An arginine projects from a helix at the binding site of this target, a DUF2187 domain-containing protein from Paenibacillus. The site also takes in neighbouring strands and a second helical stretch bearing hydrophobic side chains. The binder is a nanobody.

Target sequence: MIRMFRSRDSAEAIKLVDGEMATIKRVIQFTEFPVTVNYDTEGNVVAGIIKSPNEMLVAKVGQFICKESNGKISVCDYEQLIGKYEEVTEETAS

Starting nanobody: QVQLVESGGGLVQVGGSLRLSCVVSGSISIFSMMGWYRQAPGKRREMVADILSSGRTFYAGSVKGRFTISRDNAKKTSYLQMNNVKPEDTGVYYCRLDQYPTYWGQGTQVTVSS

This is the structural model for those sequences.
């Protein structure tokens, strides 16, 4: 039986609330990567976080950009974000 | 049922200081971002400052070095310390809570007089 190791709450997250300049600047500052702004077929804002020439994370308005203490970034929905860290927190909070 | 209540607005002299407070009633996420926006007459609402629960901050260039945002997670409160205020800082200041969903306060007036 593999024991799951507890991870401390060492992640930060910001919500992509819109495509406004202040929001995009925060994403750049938070991730420390270049960000492109595009639109999907329905006209919704989509941010492209360029981690390298061959790796881009895509965030839609309403999604969260998560940054772990080791600098790893990811994009997820609120339920995924809470589920990931609630599971770890519940095991530690008892 | 999340509500945001701003306080601390009012009249302040150029070069003076003012502290705004925003109290959240209801549930607050550990991933929430609290912030302050402002709107002057005839202008768009603009970002002033934001702060994560971790304490990481973001500032508009026009206020950096003069304004300081902080938060007390236990009191579910954010503060905006406004120092060396200028006439262009006049406007309605809105508290914002970015979580799921995004919430706004009703605003508090700040007027900088010469």

All structures and binding outcomes here are computed, and none has been tested by experiment. Residues are numbered sequentially along each chain, without an antibody numbering scheme. Each mutant is made from the running best and compared with it.

## Met33 to Glu

The Met33 to Glu mutant's predicted affinity falls sharply. In CDR1, Met33 lies against the target's Arg26. Glutamate could in principle pair with that arginine, but the mutant has no reliable pose. Methionine's nonpolar packing may matter more here than another charge.

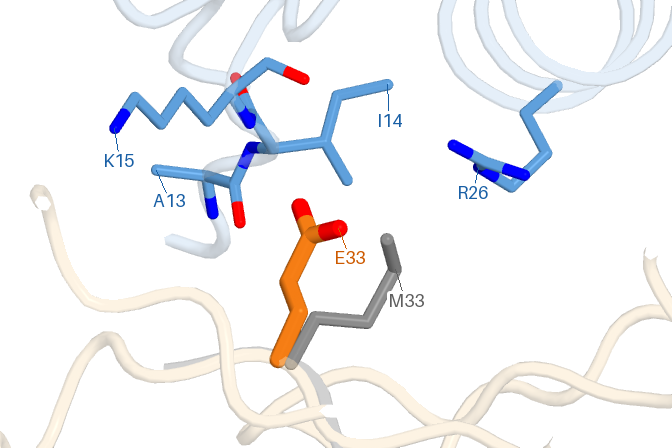
Met33 to Glu, laid onto the earlier pose near target Lys15 and Arg26, with the old side chain gray, the new one orange and target residues blue. Dashes in these pictures mark polar contacts in a single prediction; a bond that most other predictions lack is treated as absent in the text.

## Phe31 to Ile

Phe31 to Ile is a large step backward in predicted binding. This CDR1 ring rests on a hydrophobic patch of the target formed by Ala13, Leu81, Ile82 and Tyr85. With isoleucine, no convincing complex emerges, perhaps because a shorter, branched side chain cannot span the patch.

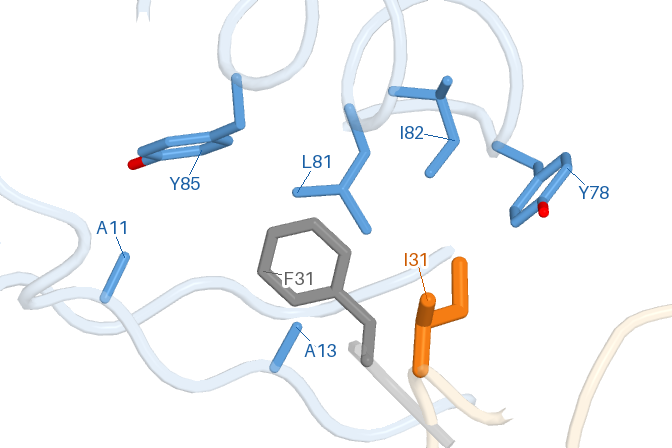
Phe31 to Ile, laid onto the earlier pose near target Ala13, Leu81, Ile82 and Tyr85.

## Leu52 to Val

Leu52 to Val sends computed binding steeply downward. In CDR2, Leu52 packs against the target's Glu12 and Ile14, whereas the valine mutant cannot be placed with confidence. Valine is also hydrophobic, so the likely problem is reach or shape.

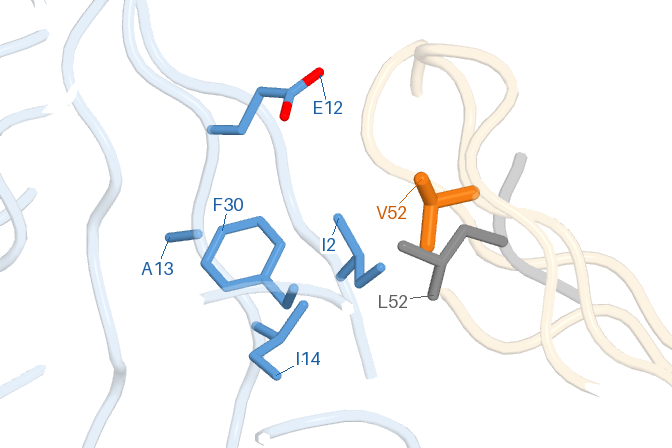
Leu52 to Val near target Glu12, Ile14 and Phe30.

## Asp50 to Asn

Asp50 to Asn is predicted to be strongly unfavorable. Asp50 in CDR2 forms a salt bridge with the target's Arg26, and the mutant's pose is uncertain. Asparagine keeps the size but removes the charge, which suggests that the ion pair anchors the interface.

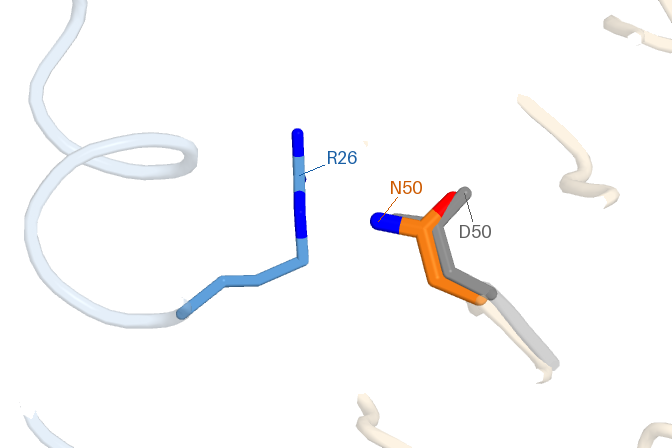
Asp50 to Asn, laid onto the earlier pose beside target Arg26.

## Tyr100 to Asp

With Tyr100 to Asp, predicted affinity increases, and this mutant becomes the running best. Both residues at this CDR3 position pack against the target's Tyr78, so that contact needs no ring. Elsewhere, the binder's Tyr37 gains a hydrogen bond to target Arg26, which may contribute.

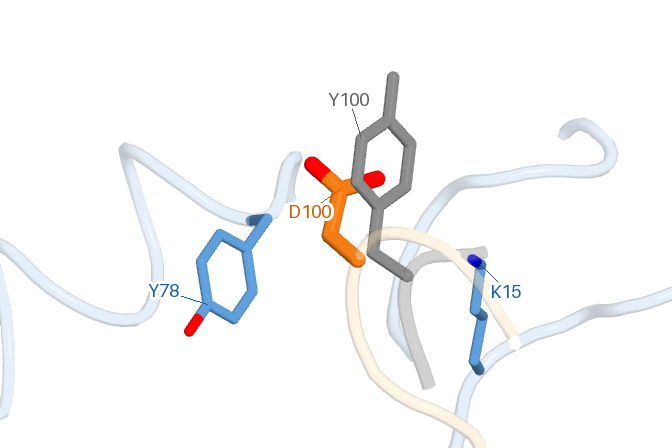
Tyr100 to Asp near target Lys15 and Tyr78.

## Asp100 to Lys

Asp100 to Lys is a step backward in modelled binding, so Asp100 stays. Lysine keeps the contact with the target's Tyr78 and adds a salt bridge to its Glu79. These contacts look helpful and do not explain the loss.

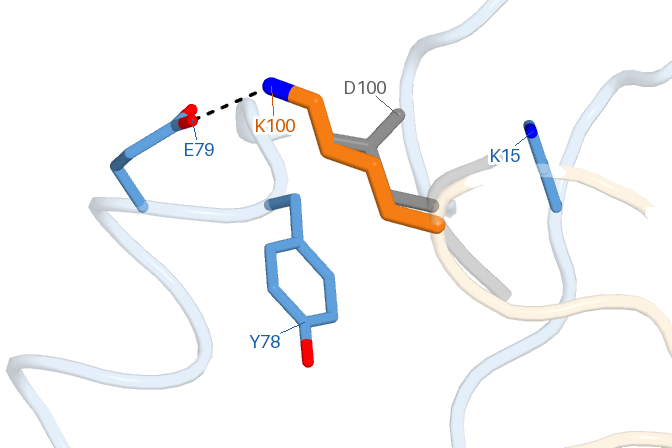
Asp100 to Lys near target Lys15, Tyr78 and Glu79.

## Pro101 to Asp

Pro101 to Asp moves computed binding upward and is carried forward with Asp100. Either residue only grazes the target's Lys15. However, the binder's Asp100 gains a backbone hydrogen bond to Lys15, and its Ile30 meets target Arg8, while its Arg96 loosens from target Val17. Removing proline's constraint may let CDR3 settle against the strand.

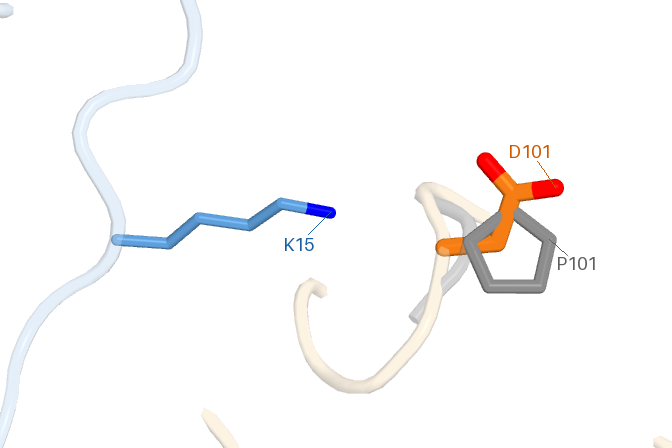
Pro101 to Asp beside target Lys15.

## Arg96 to Tyr

Arg96 to Tyr is unfavorable for predicted binding. At the base of CDR3, arginine brushes the target's Val17, while tyrosine brushes Arg26 instead. The binder's Asp98 also loses its packing on Val17, so Arg96 may act by positioning the loop.

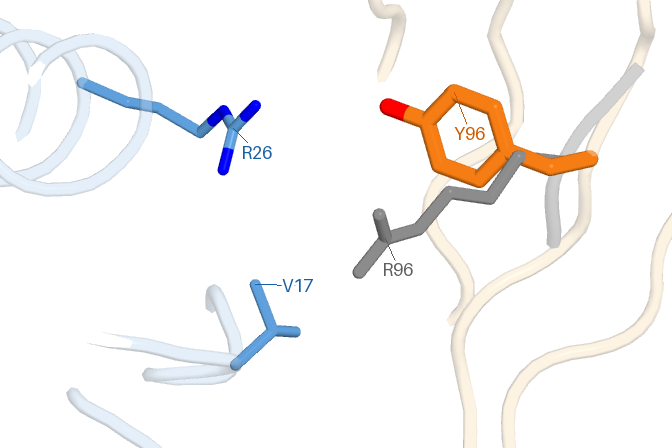
Arg96 to Tyr near target Val17 and Arg26.

## Phe31 to Tyr

The Phe31 to Tyr mutant's expected affinity decreases. The ring keeps the target's Leu81 and Tyr85 but trades Ala13 for Ile82. The binder's Ile30 leaves target Arg8, and its Arg96 regains Val17. The added hydroxyl probably sits poorly in this nonpolar patch and shifts the ring.

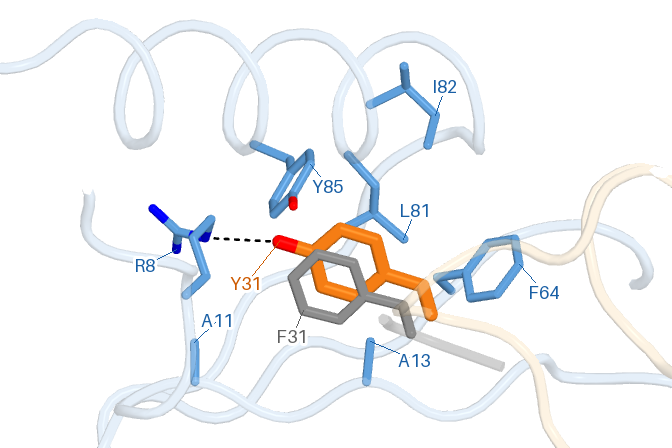
Phe31 to Tyr near target Ala13, Leu81, Ile82 and Tyr85.

## Arg56 to Lys

In predicted binding, Arg56 to Lys falls behind the running best. This CDR2 arginine, though close to the target's positive Lys67, forms a salt bridge with Glu12 and packs on Phe30. Lysine barely reaches either partner, and target Ile14 passes from the binder's Leu52 to its Phe58. Arginine's longer, flat-ended side chain seems to serve both partners in a way that charge alone cannot.

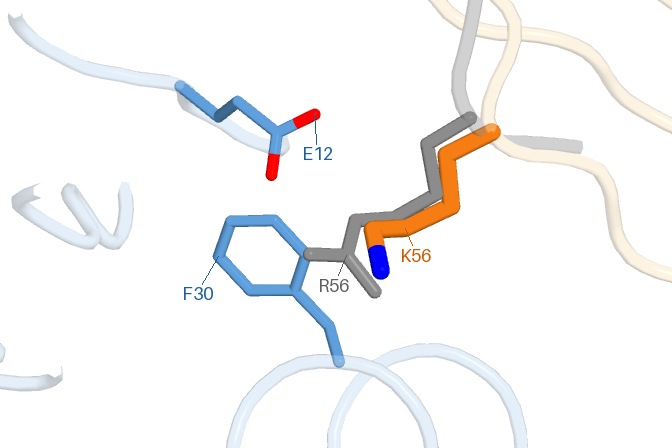
Arg56 to Lys near target Glu12 and Phe30.

## Ser29 to Glu

Ser29 to Glu drives modelled binding far downward. The CDR1 serine sits against the target's Tyr78, but glutamate holds no stable contact. The binder also loses Ile30's packing on Arg8, Met47's on Ala22 and Asp100's backbone bond to Lys15. Such scattered losses suggest that the larger, charged residue unsettles the whole pose.

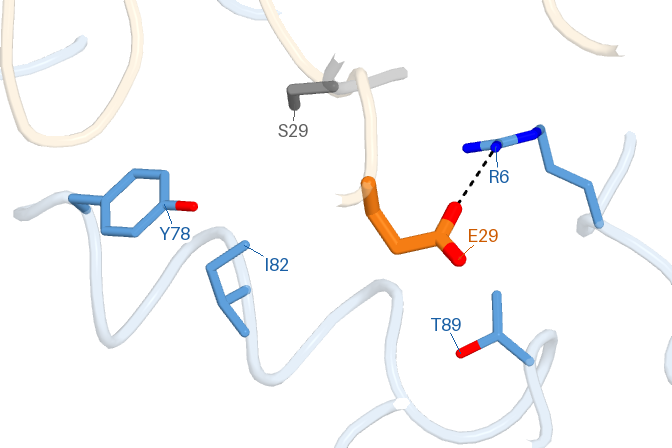
Ser29 to Glu near target Tyr78 and Ile82.

## Asp100 to Lys beside Asp101

Asp100 to Lys, now with Asp101 present, is favorable for predicted binding and joins the running best. Lysine keeps the backbone bond to the target's Lys15 and the packing on Tyr78, and adds a salt bridge to Glu79. The binder's Ile30 loses target Arg8.

The same mutation, with the same salt bridge, scores as a predicted loss beside Pro101. The bridge may pay off only once the loop can also bond to Lys15.

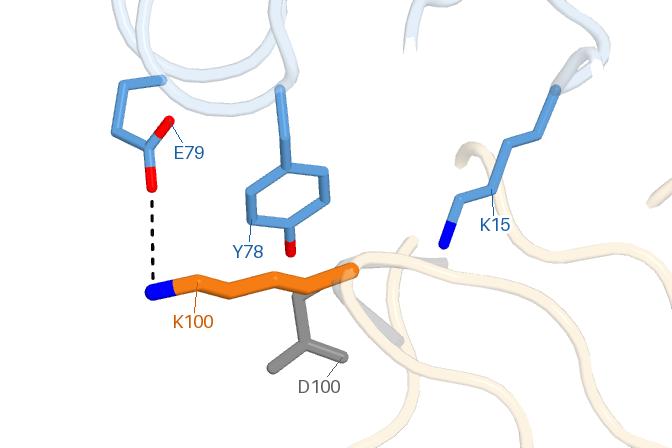
Asp100 to Lys near target Lys15, Tyr78 and Glu79.

## Gln99 to Ile

With Gln99 to Ile, computed affinity drops. Gln99 in CDR3 makes a backbone hydrogen bond with the target's Lys15, whereas isoleucine only skims Lys15 and Phe64. A side chain that branches close to the backbone may disturb the geometry this bond needs.

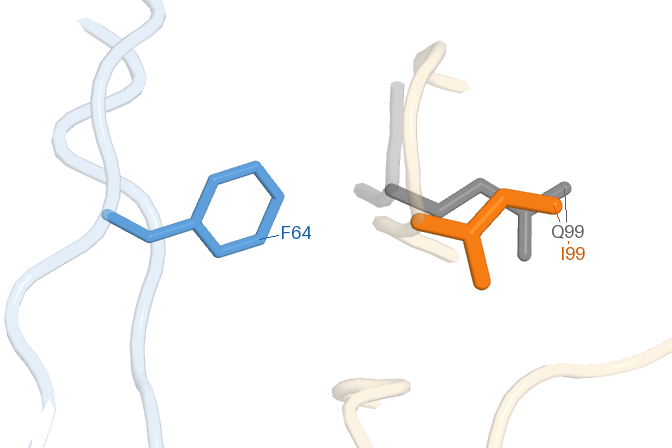
Gln99 to Ile beside target Phe64.

## Phe31 to Met

Phe31 to Met is a setback for predicted binding. Methionine keeps the target's Ala13 and Leu81 and reaches Ala11 and Glu12, but gives up Ile82 and Tyr85. The binder's Arg96 regains target Val17. Taken with isoleucine and tyrosine, this suggests that the patch prefers a broad, wholly nonpolar ring.

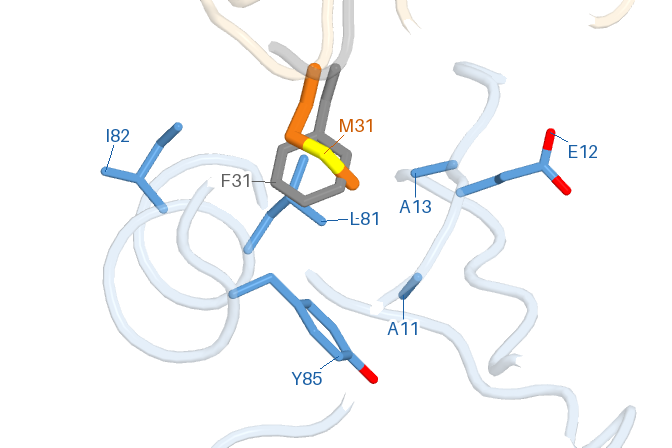
Phe31 to Met near target Ala11, Glu12, Ala13, Leu81, Ile82 and Tyr85.

## Lys100 to Arg

Lys100 to Arg moves modelled binding in neither direction, and Lys100 stays. Arginine reproduces the backbone bond to the target's Lys15, the packing on Tyr78 and the salt bridge to Glu79. Either long, positive side chain appears to serve.

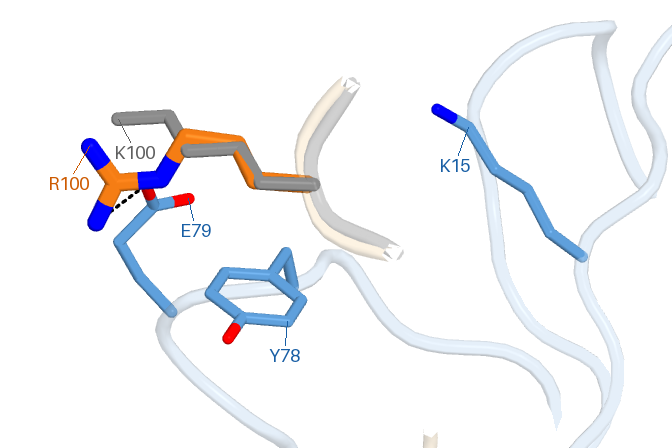
Lys100 to Arg near target Lys15, Tyr78 and Glu79.

## Asp101 to Gln

Asp101 to Gln has essentially no effect on predicted binding, so Asp101 remains. Both residues make only glancing contact with the target's Lys15. The negative charge seems dispensable, which fits the idea that the earlier gain comes from removing proline.

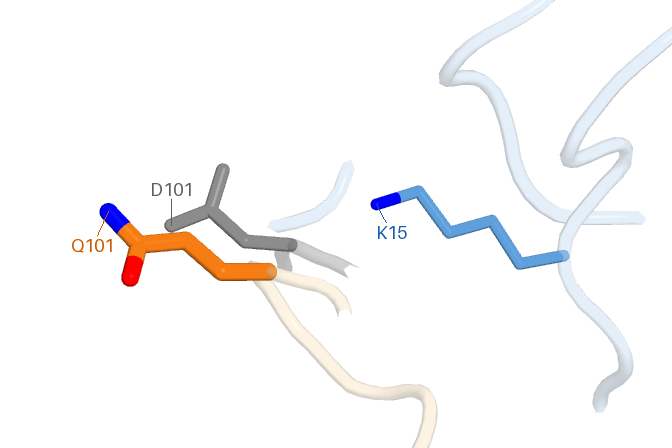
Asp101 to Gln beside target Lys15.

## Ile30 to Arg

The Ile30 to Arg mutant's expected affinity is maintained, and the mutation is not kept. In CDR1, Ile30 just brushes the target's Tyr85. Arginine extends to Arg8, Ala11 and Glu86 as well, but every touch is light and no salt bridge forms. This looks like a tolerant edge position.

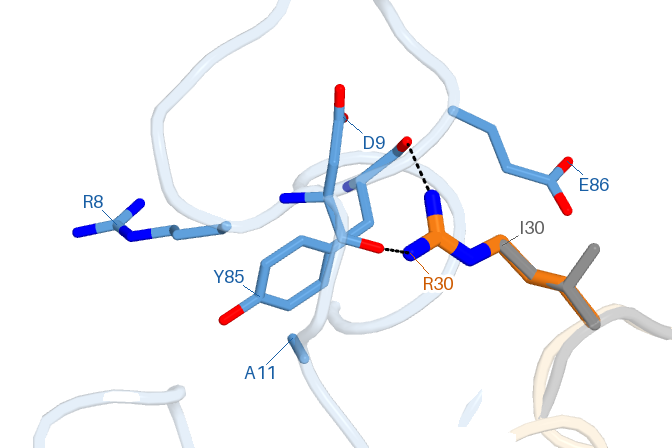
Ile30 to Arg near target Arg8, Ala11, Tyr85 and Glu86.

## Arg96 to Gln

Arg96 to Gln loses ground to the running best in computed binding. Arginine's light touch on the target's Val17 gives way to no lasting contact. The binder's Asp98 gains a salt bridge to target Lys15 but leaves Val17. Both replacements for Arg96 cost that packing, which supports an indirect role in holding CDR3.

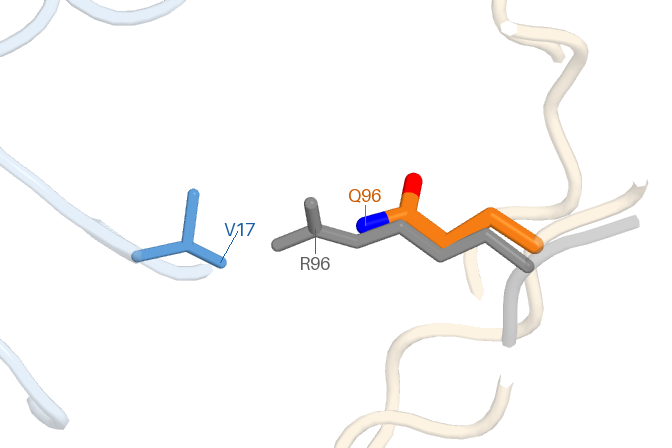
Arg96 to Gln beside target Val17.

## Lys100 to Tyr

Lys100 to Tyr turns predicted binding downward. Restoring the starting residue preserves the backbone bond to the target's Lys15 and the packing on Tyr78, but removes the salt bridge to Glu79. With Asp101 in place, that bridge is the likely advantage of lysine and arginine.

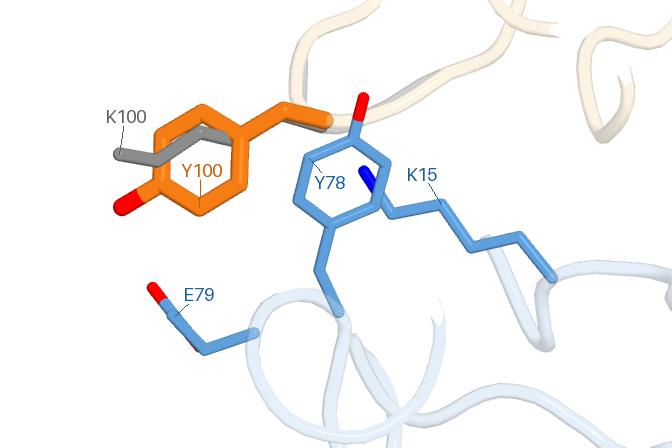
Lys100 to Tyr near target Lys15, Tyr78 and Glu79.

## What the target wants

The best design overall carries Tyr100 to Lys and Pro101 to Asp. Its predicted binding is far better than that of the starting nanobody, and its interface is modelled with confidence.

Final nanobody: QVQLVESGGGLVQVGGSLRLSCVVSGSISIFSMMGWYRQAPGKRREMVADILSSGRTFYAGSVKGRFTISRDNAKKTSYLQMNNVKPEDTGVYYCRLDQKDTYWGQGTQVTVSS

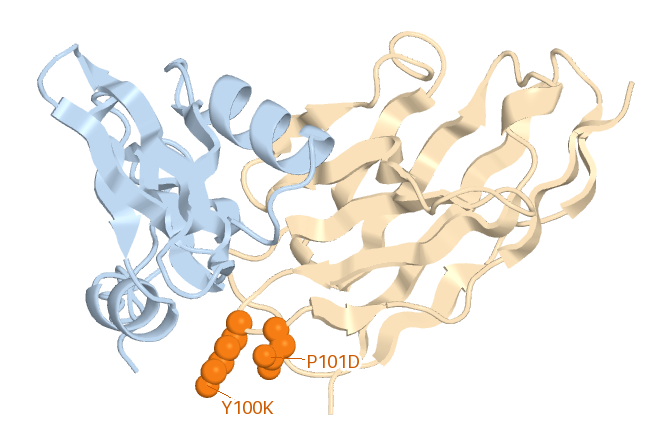
The final complex, with the target pale blue, the binder pale orange and the side chains that differ from the start as orange spheres.

In CDR1 and CDR2, the predictions favor keeping the starting chemistry. The target's Arg26 takes a negative charge from Asp50 and nonpolar packing from Met33. Its Ala13, Leu81, Ile82 and Tyr85 patch prefers phenylalanine at binder position 31. Leu52 supplies the reach to target Ile14, and Arg56 engages both Glu12 and Phe30. The binder's Arg44, Met47, Ser54, Thr57 and Phe58 also make contacts, but their preferences are untested.

In CDR3, they favor Gln99 and a backbone able to bond with the target's Lys15. Aspartate or glutamine suits position 101, and with Asp101 present, lysine or arginine at 100 pairs with target Glu79. Arg96 is worth keeping despite its slight direct contact, while position 30 in CDR1 accepts isoleucine or arginine.

The predictions argue most strongly against glutamate at binder positions 29 or 33, short branched residues at 31 or 52, and neutralizing Asp50. They also caution against judging a mutation by a new salt bridge alone, since the value of Lys100 depends on its neighbour.